Mutations in a minibinder against a Klebsiella pneumoniae DUF6883 protein

The target is a DUF6883 domain-containing protein from Klebsiella pneumoniae.

Target sequence: GLHETRCDSSLSKIPAFESPYVKGFISENGTLVNAEYAVIDPKKLATYALDSTHPTGGHKARVFESALGYNPTNADVLAARIQKGVLSAPATILQTNNYGQTMAVDMPILGINGETAVIRTGWMYETDALVPRLTTIYVK

Starting minibinder sequence: QIFFSSRREMRDFYYDFLMEFEDKNDGDASKEEFKKDFEKYIKKFGGNKEAIEFFKKMFRMFMAQQ

All structures and effects on binding are computed rather than measured, and reflect how a structure prediction model judges the interface.

In the first round, the verdict on R8H+R11H+D12E+F13Y is reduced predicted binding. In the starting binder's first helix, Arg8 and Asp12 form salt bridges with target Glu126 and Arg133, respectively. Binder Arg11 rests on target Tyr99, and binder Phe13 on target Tyr48, His54 and Thr56. The variant cannot be placed reliably, so the fate of these contacts is unknown, and the start remains the working design.

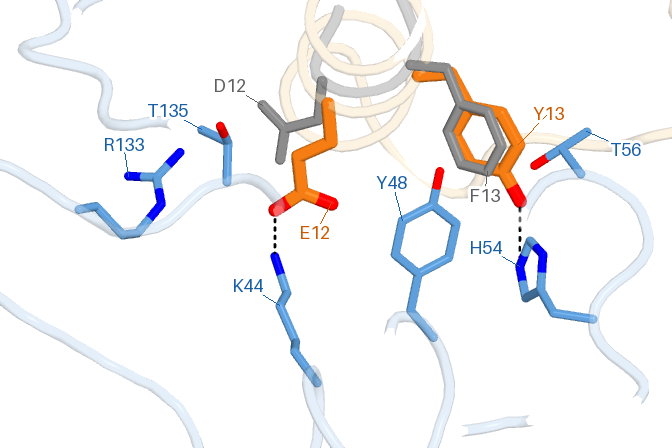
F13Y and D12E near target Tyr48, His54 and Arg133, with old side chains gray, new ones orange and target residues blue. These views use one predicted model apiece and draw its polar contacts as dashes; the description keeps to bonds found in a majority of the models.

For binding to the target, Y15Q+M61L+F62Y is predicted to be inconsequential. Binder Tyr15 hydrogen-bonds to target Asn97 and lies against Thr102 and Met124, whereas glutamine bonds to target Thr135 and the backbone of Met103 and Trp123. In the binder's third helix, Leu61 loses methionine's contact with target Tyr99, while Tyr62 keeps phenylalanine's with target Gln95. Gains and losses may cancel, and the variant is set aside.

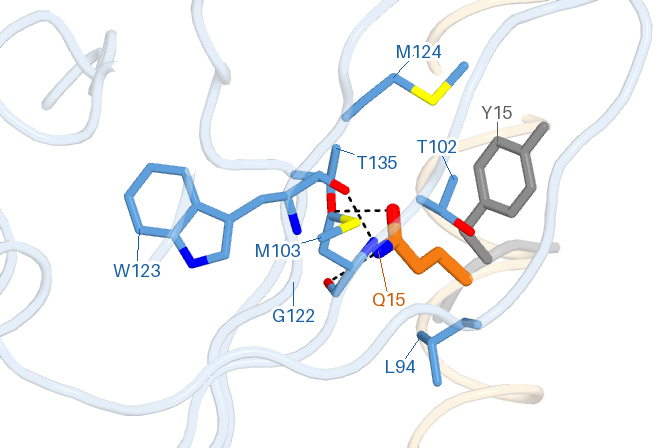
Y15Q among target Thr102, Met103, Trp123, Met124 and Thr135.

The third round assesses Y15Q+K57E+M61L, whose modelled binding is stronger than that of the working design. Binder Gln15 makes the same hydrogen bonds as in the previous round, but Leu61 now sits against target Asn97 and Tyr99. Binder Glu57 has no lasting contact, where lysine grazed that tyrosine. The difference between the two rounds lies in adding K57E or omitting F62Y, perhaps acting through the seating of the leucine. All three mutations are carried forward.

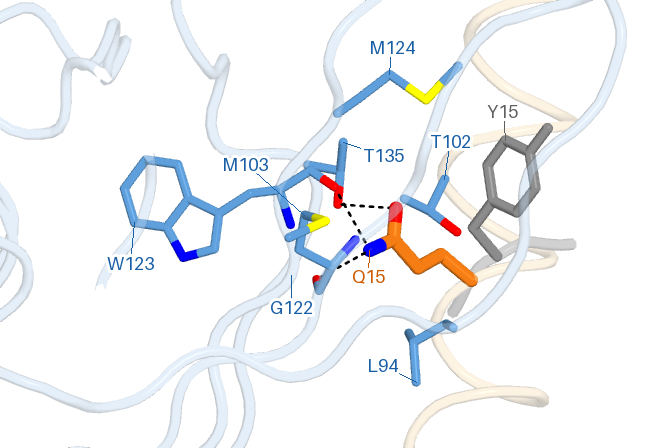
Y15Q beside target Met103, Gly122, Trp123 and Thr135.

M19Y+E57Y reads as a large loss for predicted binding, with no dependable placement, and is discarded. Binder Glu57 has no steady partner, but Met19 nestles among target Leu94, Arg120, Thr121, Gly122, Thr136 and Tyr138. A rigid ring may fit there less readily than flexible methionine, although neither mutation is tested alone.

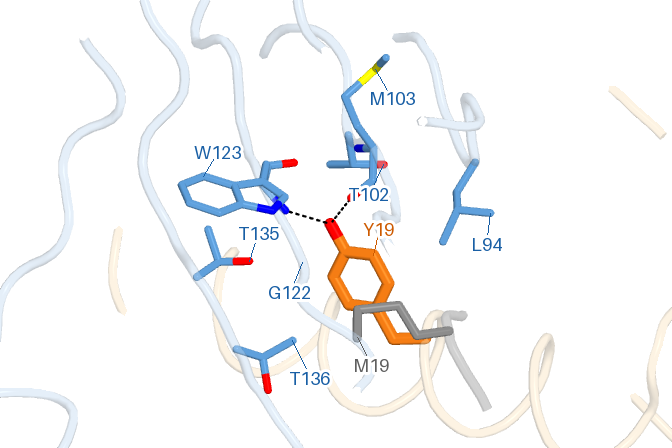
M19Y near target Leu94, Gly122 and Thr136.

For E20Q+F54L+E57L+F62S, the model returns severely impaired binding. The mutations remove the charge that pairs binder Glu20 with target Lys60 and the ring that binder Phe62 lays on target Gln95; binder positions 54 and 57 have little contact to lose. Either removal could matter, but the new complex is too uncertain to tell, and the working design stands.

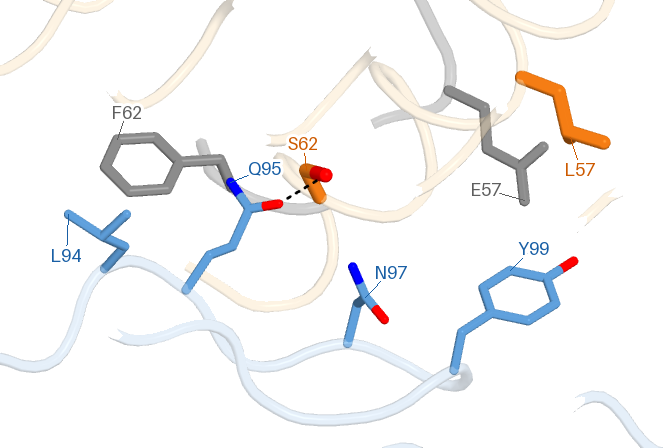
F62S and E57L near target Gln95, Asn97 and Tyr99.

The verdict on K36R+F54V+M58Q+F62Y is improved predicted binding. Binder position 36, in the second helix, stays off the target, and Val54 gives up a faint contact with target Tyr99. Binder Gln58 only brushes the surface where methionine met target Gln95 and Tyr99, and Tyr62 preserves the contact with Gln95. Binder Glu57 now reaches target Tyr99, but binder Arg11 and Glu22 lose salt bridges. These contacts do not clearly explain the gain. All four mutations enter the working design.

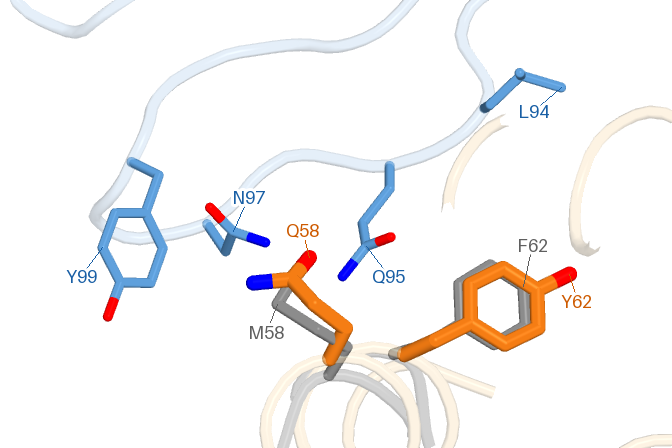
M58Q and F62Y beside target Gln95, Asn97 and Tyr99.

For binding to the target, R11M+D23Q+E57V is expected to be harmful. Binder Met11 touches target Tyr99 as arginine does, but Val57 loses glutamate's hydrogen bond to it. Binder Gln23 retains aspartate's hydrogen bond to target Tyr138 but not its salt bridge with Lys140. The lost polar contacts plausibly contribute, and the mutations are dropped.

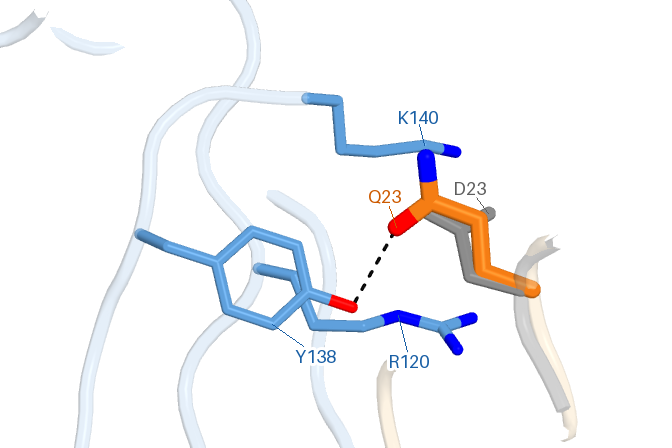
D23Q with target Arg120, Tyr138 and Lys140.

The eighth round assesses Q15W+D16E+E57W+Q65Y, whose computed binding is far weaker than that of the working design. Each replaced binder residue makes hydrogen bonds, including Asp16 to target Tyr48 and Thr136, and Gln65 to the backbone of target Thr96. Three bulky rings and a longer acid may disrupt this arrangement, but no credible complex emerges to show how. None is kept.

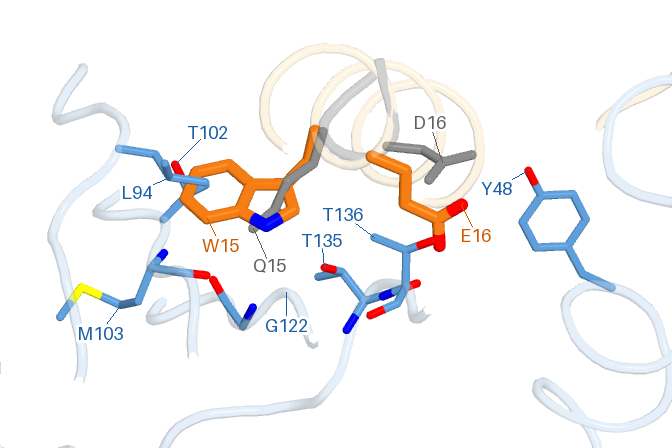
Q15W and D16E laid onto the working design's pose, near target Tyr48, Thr102, Thr135 and Thr136.

D16Y+M19E amounts to a loss for predicted binding and is rejected. Binder Tyr16 reaches the backbone of target Ile137 but forfeits aspartate's salt bridge with Lys60 and hydrogen bonds to Tyr48 and Thr136. Binder Glu19 bonds to target Thr136 yet covers less of the patch that methionine occupies. The pair seems to remove a charge where one is useful and add one where nonpolar packing serves better.

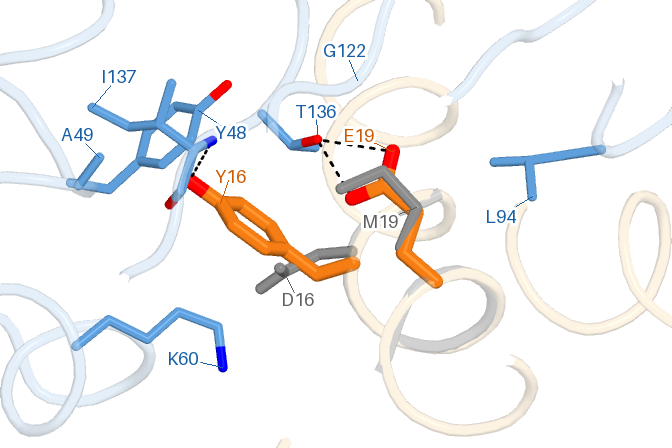
M19E and D16Y among target Tyr48, Lys60, Leu94, Thr136 and Ile137.

The model's output for I2T+D12E+L18R+L61V is greatly impaired binding, without a trustworthy structure. In the working design, which is retained, Ile2 leans on target Thr56, Asp12 pairs with target Arg133, Leu18 skims target Leu94 and Gln95, and Leu61 covers target Asn97 and Tyr99. D12E also features in the first round, suggesting that the acid's length matters, though it is not isolated in either.

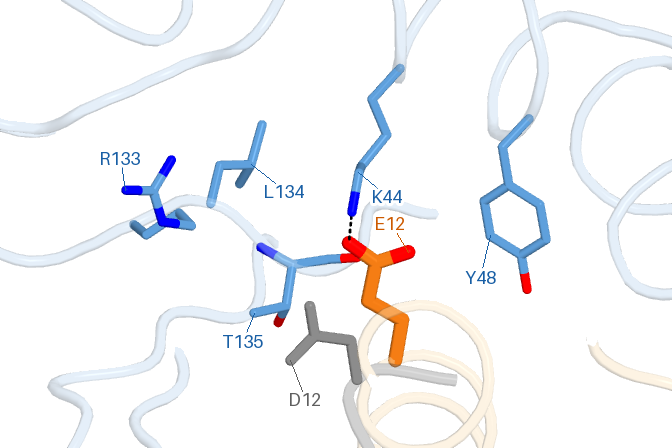
D12E near target Lys44, Arg133 and Thr135.

The verdict on D12W+D16A+D23E+A64G is sharply reduced predicted binding. Binder Ala64 makes no regular contact, whereas the three aspartates pair with target Arg133, Lys60 and Lys140. Removing two acids and lengthening the third probably spoils the match to these positive charges, although the variant's placement is unresolved. It is not adopted.

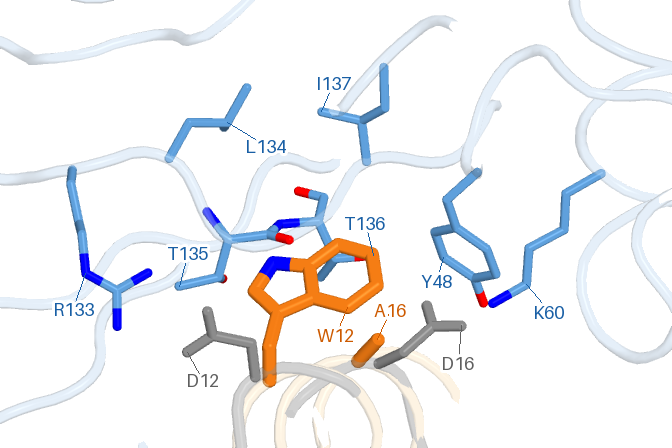
D12W and D16A laid onto the working design's pose, near target Tyr48, Lys60 and Arg133.

For binding to the target, R8K+Q15M+Q58N is predicted to be very harmful. Binder Lys8 preserves the salt bridge with target Glu126, and Asn58 gains a hydrogen bond to target Asn97. Binder Met15, however, touches only target Thr102. It offers neither glutamine's hydrogen bonds nor the original tyrosine's contact with target Met124, making it a likely but unproven cause. The working design is unchanged.

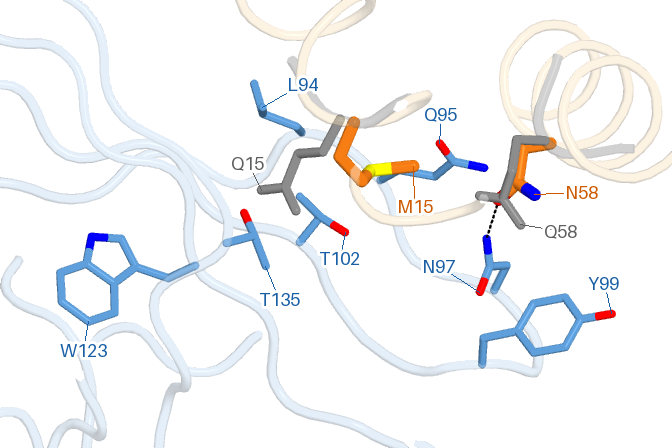
Q15M and Q58N near target Asn97, Thr102, Trp123 and Thr135.

The thirteenth round assesses E20Q+F45I+L61A, whose modelled binding falls far below that of the working design. Binder Glu20 again loses the charge that complements target Lys60, while smaller side chains replace binder Phe45, on target Thr56, and binder Leu61, on target Asn97 and Tyr99. No reliable structure shows which change matters, and all are discarded.

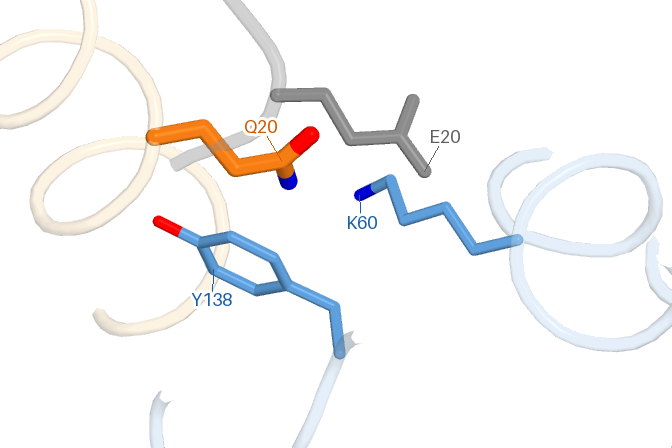
E20Q with target Lys60 and Tyr138.

F13A+D23Y appears as a loss for computed binding and is set aside. Binder Ala13 no longer reaches target Tyr48 and Thr56, and Tyr23 lies against target Tyr138 and Lys140 without aspartate's hydrogen bond or salt bridge. Binder Ile2 and Gln15 also shed contacts, which suggests a wider loosening despite a new hydrogen bond from binder Glu20 to target His59.

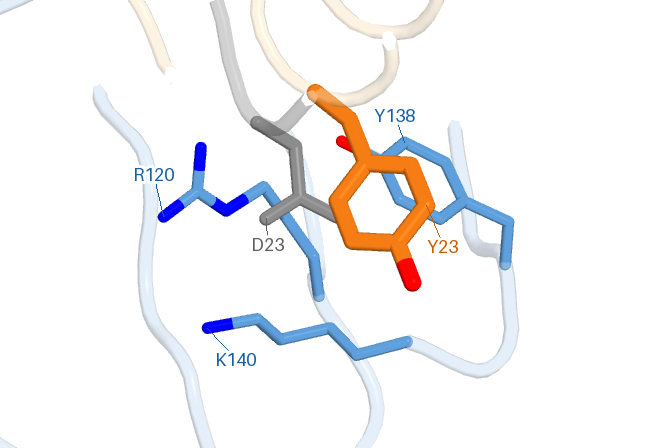
D23Y with target Arg120, Tyr138 and Lys140.

For I2L+Q15Y, the model reports strongly impaired binding. The mutations alter the branching of binder residue 2, a loop residue resting on target Thr56, and replace the glutamine bonded to target Met103, Trp123 and Thr135. The variant's orientation is too uncertain to explain the loss, and the pair is dropped.

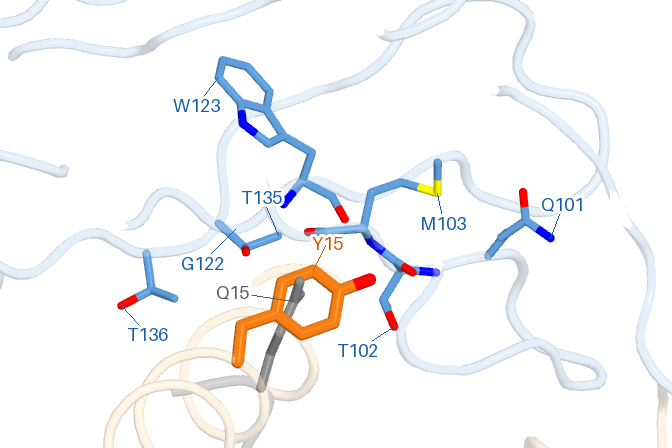
Q15Y laid onto the working design's pose, near target Thr102, Met103, Trp123 and Thr135.

The verdict on Q15Y+G46A is improved predicted binding, and both mutations are kept. Binder Tyr15 exchanges glutamine's hydrogen bonds for packing against target Thr102 and Met124, while binder loop position 46 has no steady contact before or after. Binder Leu18, Asp23 and Gln58 gain contacts with target Gln95, Tyr138 and Asn97, respectively, although binder Phe13 and Asp16 lose some. Set against the previous round, this shows that the accompanying mutation matters: I2L may be costly, or alanine may usefully stiffen the loop.

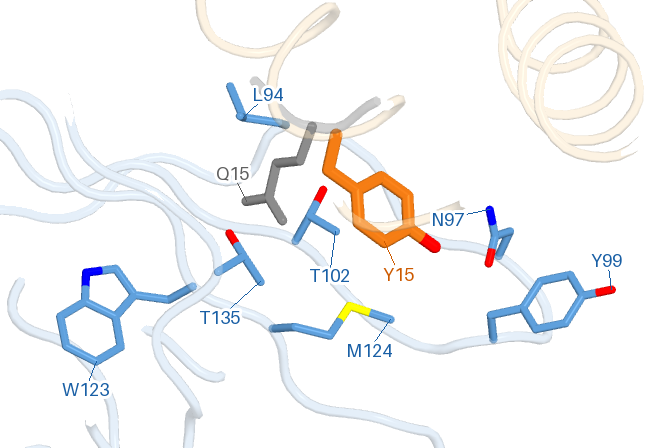
Q15Y beside target Asn97, Thr102 and Met124.

The best design overall carries K36R+G46A+F54V+K57E+M58Q+M61L+F62Y, with its original Tyr15 restored. Its interface is modelled with confidence, and its predicted binding is far better than that of the start.

Final sequence: QIFFSSRREMRDFYYDFLMEFEDKNDGDASKEEFKRDFEKYIKKFAGNKEAIEVFKEQFRLYMAQQ

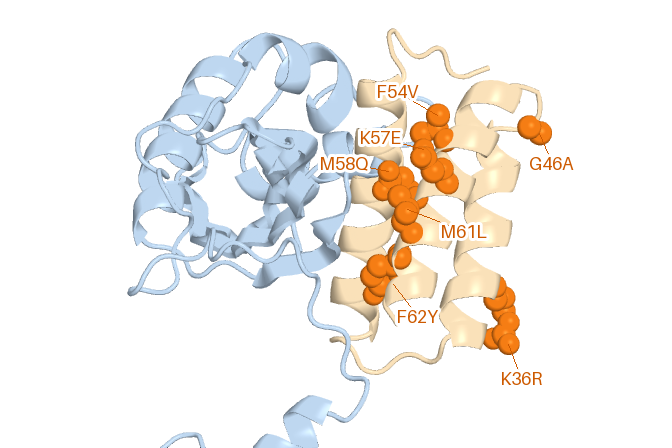
The final complex, with the target pale blue, the binder pale orange and side chains that differ from the start as orange spheres.

Against this target, the predictions favor a first helix with acids at binder positions 12, 16, 20 and 23, facing target Lys44, Arg133, Lys60 and Lys140, and with Arg8 opposite target Glu126. Between the acids, they favor an aromatic Phe13 against target Tyr48 and His54 and a flexible Met19 in the patch around target Leu94 and Tyr138. Binder position 15 can take a hydrogen-bonding glutamine or a well-packed tyrosine, depending on the remaining sequence.

The third helix accepts more change, with Glu57, Gln58, Leu61 and Tyr62 supplying hydrogen bonds and packing along target Gln95, Asn97 and Tyr99. Because mutations come in groups, each preference is an inference, but the predictions consistently disfavor combinations that remove or lengthen those four acids, replace binder Ile2, Phe13 or Met19, or shrink binder Leu61.